Side-chain swaps in a minibinder against a PadR family regulator

The target was a bacterial transcription regulator, a PadR N-terminal domain-containing protein.

Target sequence: MLTLKQDHSELVVLSVLAIGPSYGYAISKDIAARSDGHFKLSPSGMYPLLTKLEKNGLVTTGWEEVKAAGADPDSTGRRRKWYTLSDKGHKQLTKRIEHHRQVQSILDGFVMPSNQSAPESELANG

Starting binder sequence: MSEEEKKIEEIKNIAVKFFKKARKDKSKGAIVYYALGLPFASLLFEEALKAGNIEALREFFRLIRQ

Computed backbone of the complex, before any changes:
Amino acid sequence: MLTLKQDHSELVVLSVLAIGPSYGYAISKDIAARSDGHFKLSPSGMYPLLTKLEKNGLVTTGWEEVKAAGADPDSTGRRRKWYTLSDKGHKQLTKRIEHHRQVQSILDGFVMPSNQSAPESELANG
Amino acid sequence: MSEEEKKIEEIKNIAVKFFKKARKDKSKGAIVYYALGLPFASLLFEEALKAGNIEALREFFRLIRQ
């Protein structure tokens, strides 16, 4: 398992939320499952990141009470924070993906021998 | 192969795996695989450039083109 930069963790989280709304723990589990264990974002890294994304307007939140019958009497109930990708979040996700494609295209052109490069935009589905 | 070369090779293989998964996935989930590949590609670029291993970068780009 490799240690990765936090800005890439943001991009991965935004991409999961592009599928649909989710909880922080569920986001973490979805990432781990899709990454086949190669990428892990612990709760201690996840929640500050989600707080930052919310403050920046990239995600919106709501609360849902989630309580099992007969829950711990020291708890007034559990609330789980739903995270949803905002319109700004969708636009930012698209912009960041395009930026990365442009960087890859530039590096491809720099390191490959002249006139041997494939078109730089062919990483899209199709 | 040195430990450095083994690390670079492993990172490359992981990045390539995710970009290929992203291309094959026809659902909304494709973007997650692409997003997962980006940090490994970035780490590959960083480690390969530090090591002066330009061939690893060339192989990466060749593999993701098909």

All structures and outcomes described here were computed predictions, and none was checked by experiment.

With the binder swaps A22F/Y33M/F45K, the modelled interface deteriorated sharply. In helix 2, Y33 had rested against target R34 and F45 against target Q104 and L107, while A22 in helix 1 had no lasting partner. The variant could not be placed reliably on the target. A charge beside L107 may have been costly, but no swap was tested alone. The starting binder remained the parent.

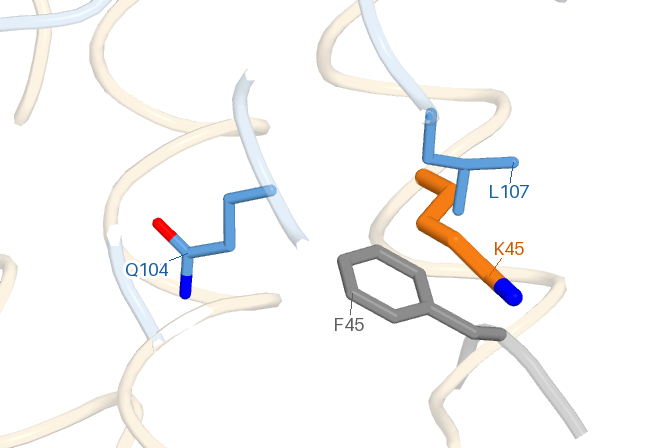
F45K near target Q104 and L107, with the variant laid onto the parent's pose (old side chain gray, new orange, target blue). The close-ups each come from a single predicted structure, whose polar contacts are dashed; the discussion ignores those that don't recur across predictions.

The design I14E/V32M/L38A was predicted to bind worse than the parent. Binder V32 had nestled among target S15, V16, I19 and R34, whereas methionine reached only I19. Alanine at 38 kept target H100 but lost L11. In helix 1, E14 hydrogen-bonded to target H38 but lay near the like charge of D36. Thinner packing and repulsion were both plausible causes.

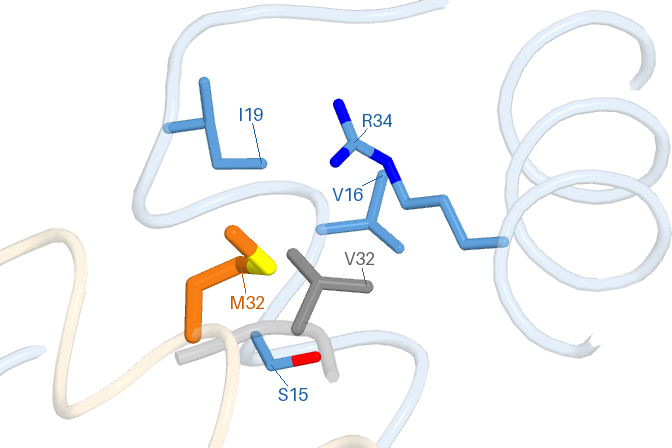
V32M beside target S15, V16, I19 and R34.

E46R/L57F/R58A made no appreciable difference to predicted binding and was not kept. In helix 3, F57 and A58 both still touched target V111, although the old arginine's hydrogen bond to that residue's backbone and its contact with target M112 disappeared. Binder R46 sat near the like charge of target K5. The contacts did not explain why these changes were tolerated.

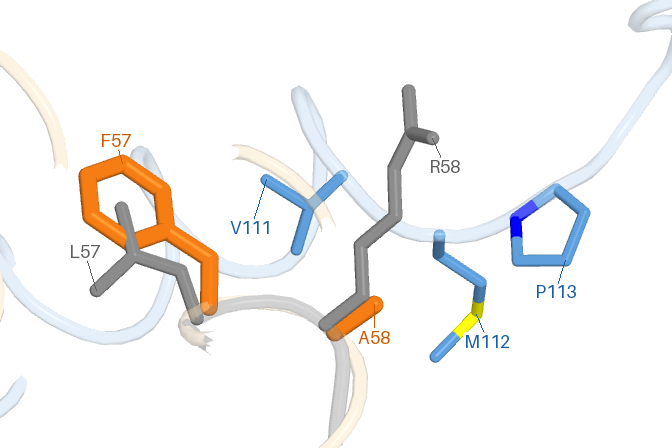
R58A and L57F beside target V111, M112 and P113.

The predicted effect of I11Y/S42G was positive, and this design became the parent. Binder I11 had only grazed target L2, as S42 had target H8, and neither replacement held a steady contact. Elsewhere, binder F19 came to rest on target Q104, and binder Y34 hydrogen-bonded to it. The benefit may therefore have been indirect, through a small adjustment in how the helices sat.

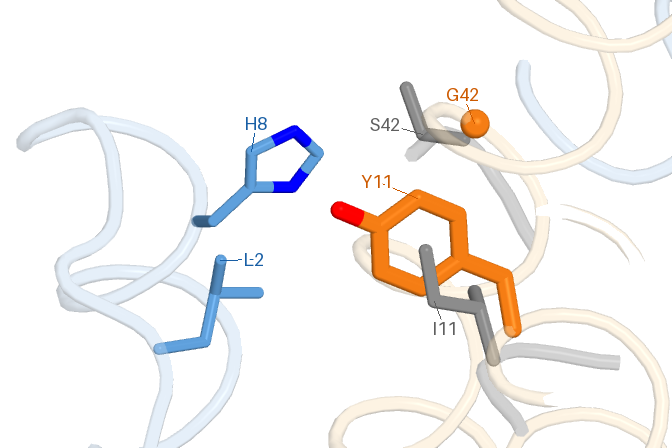
S42G and I11Y with target L2 and H8.

Y34E/R65K left the modelled interface about as good as before, and the parent stayed. Glutamate at 34 still lay against target I97 and formed a salt bridge with R101, in place of the tyrosine's packing there and its hydrogen bond to target Q104. Lysine at 65 preserved the salt bridge to target D108, suggesting that either positive side chain could serve.

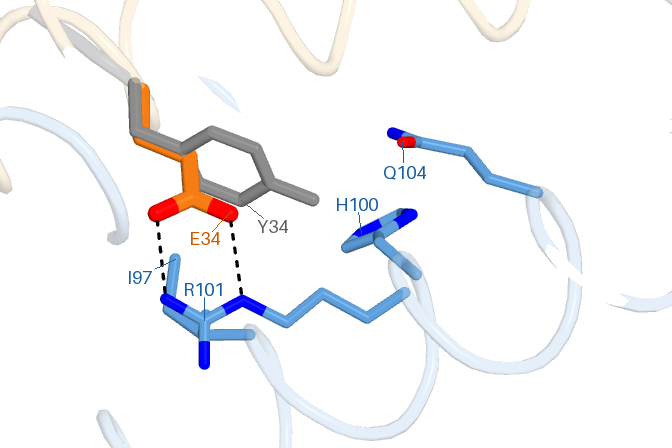
Y34E among target I97, H100, R101 and Q104.

For K17Y/P39A/F60Y, the predicted effect was negative. Tyrosine at 17 hydrogen-bonded to target D36, but gave up the lysine's salt bridge to it and its hydrogen bond to target H38. Alanine at 39 retained target H8 and lost L4. Binder Y60 gained a hydrogen bond to target Q104, while binder F19 and Y34 lost their hold on that residue. Any of these changes could have contributed.

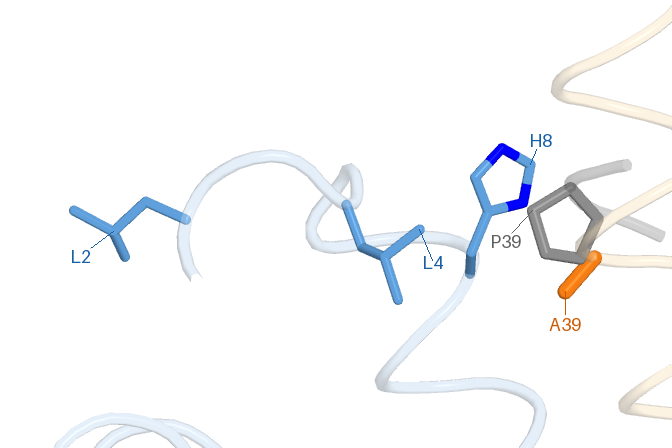
P39A with target L2, L4 and H8.

The combination Y34E/L38V/F45M was predicted to bind about as well as the parent and was set aside. Binder E34 again paired with target R101, V38 touched target L11 and H100, and M45 kept target L107 while losing Q104. Positions 38 and 45 both stayed hydrophobic, which probably suited the target leucines facing them.

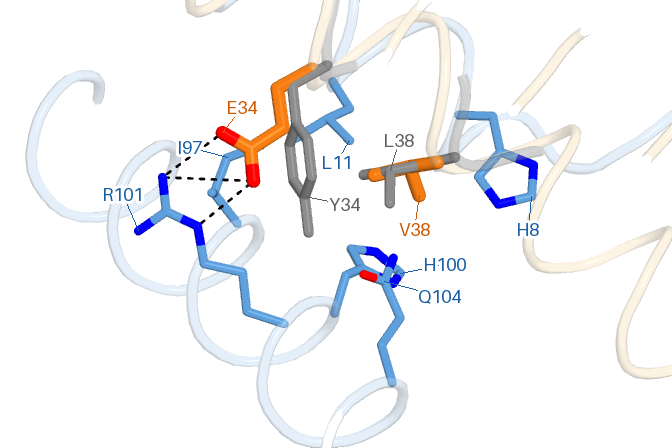
Y34E and L38V with target H8, L11, I97, H100, R101 and Q104.

With Y34L/P39A/L43E, the modelled interface improved, and all three helix 2 swaps passed into the new parent. Binder L43 had touched only target L2. Glutamate instead lay along target L4, K5 and H8, hydrogen-bonding to the K5 backbone and to H8. Binder L34 kept target I97, A39 met target L4 and H8, and binder K21 gained a salt bridge to target D36. A carboxylate is a good hydrogen-bond acceptor, making E43 a plausible contributor, though its share was not isolated. The result also showed that P39A could be accommodated.

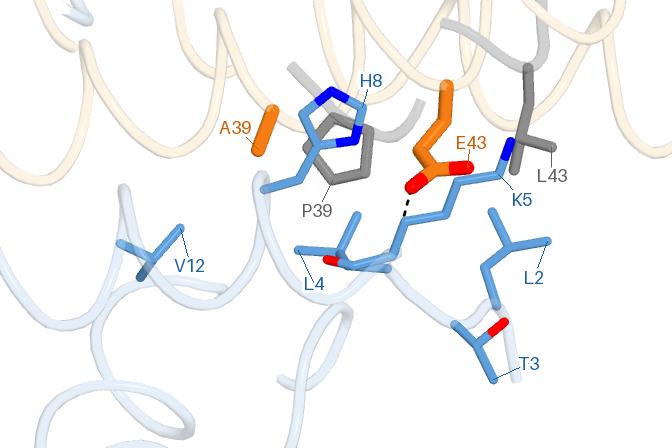
P39A and L43E beside target L2, T3, L4, K5, H8 and V12.

F45S/F61H/R65N had a neutral predicted effect and was not carried forward. Serine at 45 lost target L107, histidine at 61 kept much of the old ring's packing apart from target V111, and asparagine at 65 gave up the salt bridge to target D108. New hydrogen bonds from both S45 and H61 to target Q104 may have compensated.

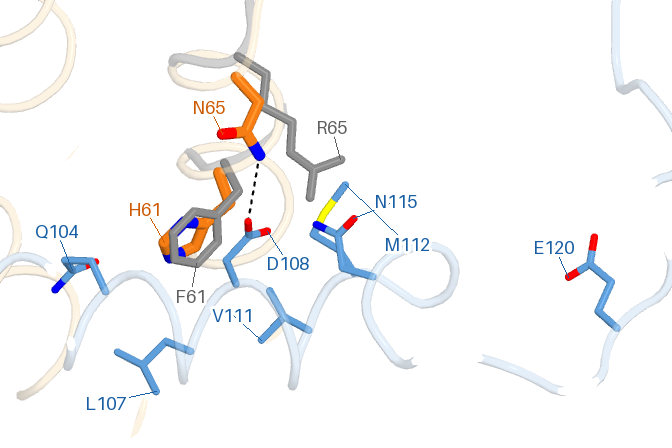
F61H and R65N with target Q104, L107, D108, V111 and M112.

Predicted binding held steady with Y11N/A35S, leaving the parent in place. In that parent, Y11 lay against target L2 and hydrogen-bonded to the T3 backbone, whereas asparagine merely brushed L2. Serine at 35 kept target L11 and traded contact with V12 for a hydrogen bond to S15. It was apparently small enough for the alanine's site.

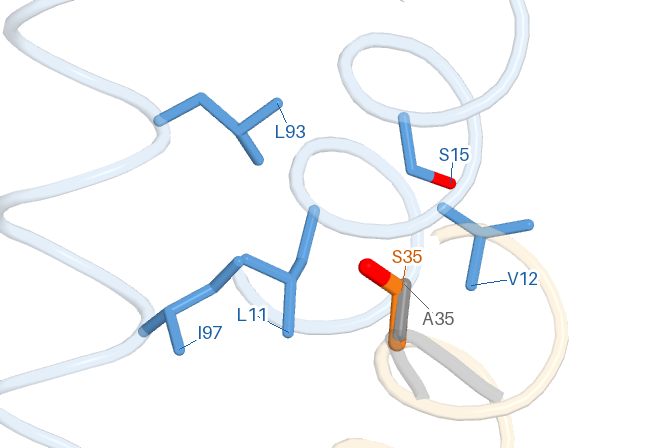
A35S among target L11, V12, S15, L93 and I97.

F19W/A35E/F60I was predicted to bind far worse. Binder A35 had sat against target L11 and V12, while F19 and F60 only skimmed target Q104. No dependable binding arrangement emerged, so the new contacts were unknown. A larger, charged residue at 35 may have suited its nonpolar neighbours poorly, although replacing the phenylalanines could also have disturbed the binder's own fold.

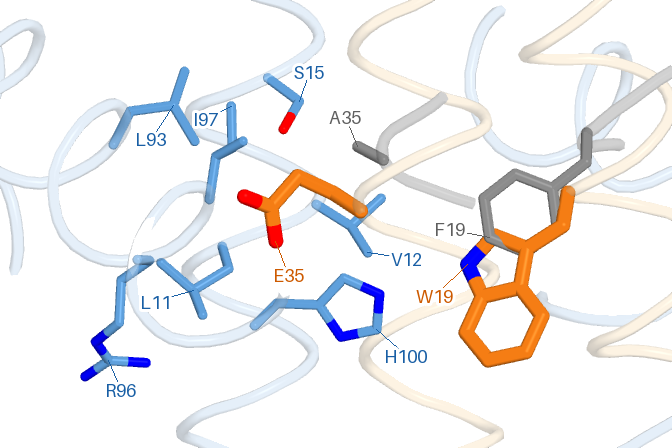
A35E and F19W with target L11, V12, S15, L93, R96, I97 and H100.

V32L/L38N/E43Y had a strongly negative predicted effect. Leucine at 32 held target V16 and R34 but lost S15 and I19. Asparagine at 38 hydrogen-bonded to target Q104 but left L11. Tyrosine at 43 still touched target K5 and H8 without the glutamate's hydrogen bonds. Losses spread along helix 2 probably added up.

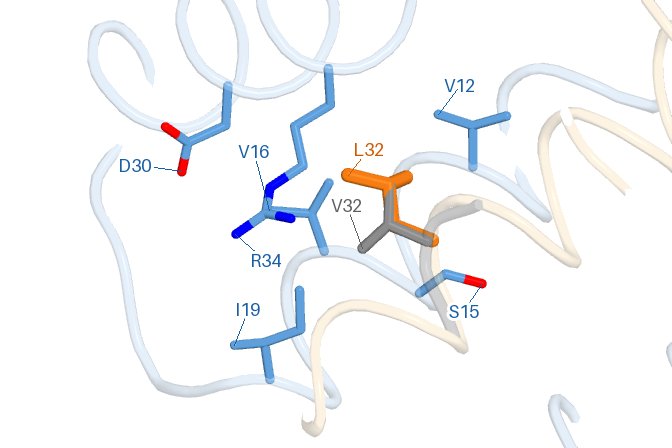
V32L among target V12, S15, V16, I19, D30 and R34.

After L34F/E46N, the modelled interface was neither better nor worse, and the parent was retained. Phenylalanine at 34 reached target R101 as well as I97, while asparagine at 46 lost the parent's salt bridge to target K5. Either both changes mattered little or they offset each other.

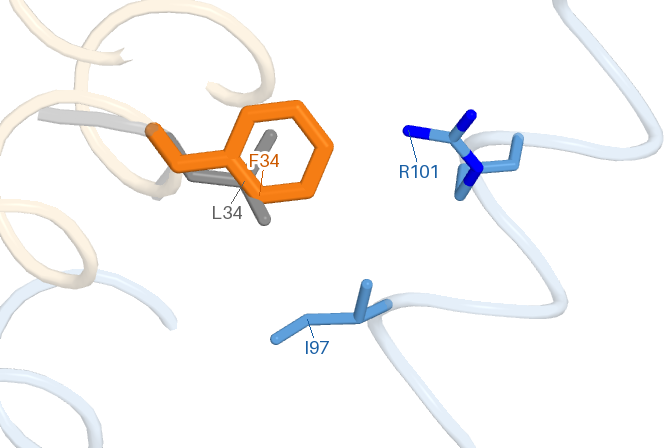
L34F beside target I97 and R101.

The pair K17Y/F60Y made the modelled interface deteriorate severely. Tyrosine at 17 lay against target D36 and H38 and hydrogen-bonded to D36, but the lysine's salt bridge and its bond to H38 were gone. Binder Y60 found no stable partner. Both designs containing this pair fared worse, but neither separated the lost charge at 17 from a possible cost of the hydroxyl at 60.

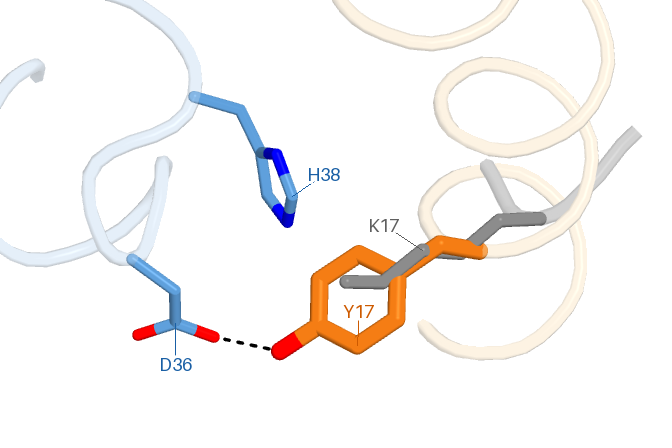
K17Y beside target D36 and H38.

The design I14V/A35I was predicted to bind worse. Valine at 14 kept target H38 and added L2. Isoleucine at 35 extended beyond target L11 and V12 to S15, L93 and I97, but binder I31 lost target I97 and binder L38 lost target L11. The bulkier residue may have propped helix 2 away from the target, gaining contacts at its neighbours' expense.

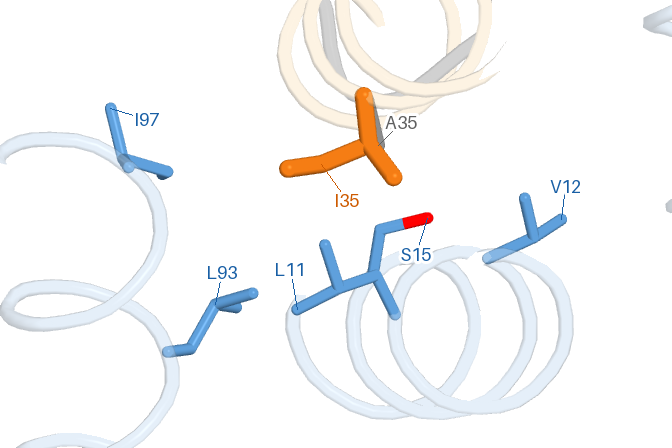
A35I among target L11, V12, S15, L93 and I97.

K7M/L38V left predicted binding essentially unchanged and was not adopted. Methionine at 7, in helix 1, touched target L2 more lightly than lysine had. Valine at 38 lost target I97 but retained L11 and H100, again suggesting that a somewhat smaller hydrophobic residue was adequate there.

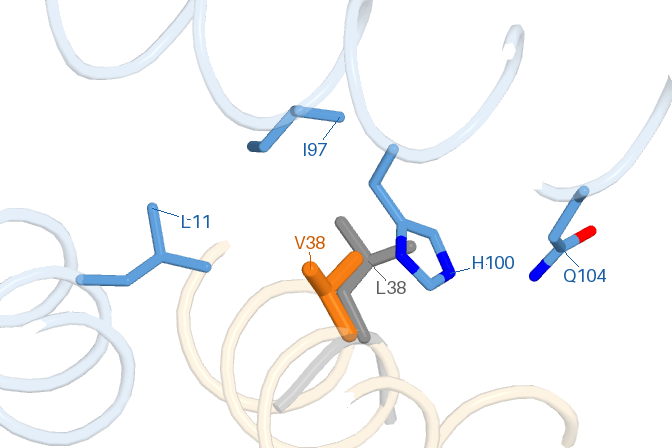
L38V with target L11, I97, H100 and Q104.

The best design overall carried I11Y/Y34L/P39A/S42G/L43E. It was predicted to bind far better than the starting binder, and its interface was modelled with confidence.

Final binder sequence: MSEEEKKIEEYKNIAVKFFKKARKDKSKGAIVYLALGLAFAGELFEEALKAGNIEALREFFRLIRQ

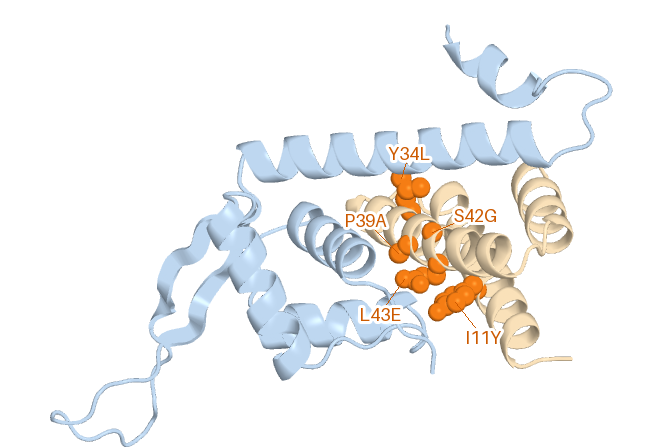
The whole final complex, with the target pale blue, the binder pale orange and the side chains that differ from the start as orange spheres.

The predictions favored a largely hydrophobic helix 2 with closely fitted side chains: valine at 32 against target S15, V16, I19 and R34, alanine or serine at 35 beside target L11, and leucine or valine at 38 between target L11 and H100. Binder L36 and F40 added packing but were never varied. Around this core, the favored polar residues were glutamate at 43, bonded to target H8 and the K5 backbone, and lysine at 17, paired with target D36. Helix 3 covered target Q104 to M112 and accepted several swaps, as did binder position 34 beside target I97.

The predictions disfavored designs with bulk or charge at 35, longer side chains at 32, alanine or asparagine at 38, tyrosine at 43, or tyrosines at both 17 and 60. The same held for designs placing glutamate at 14 near target D36, or lysine at 45 where phenylalanine had met target L107. Because every design combined swaps, each of these preferences remained an inference.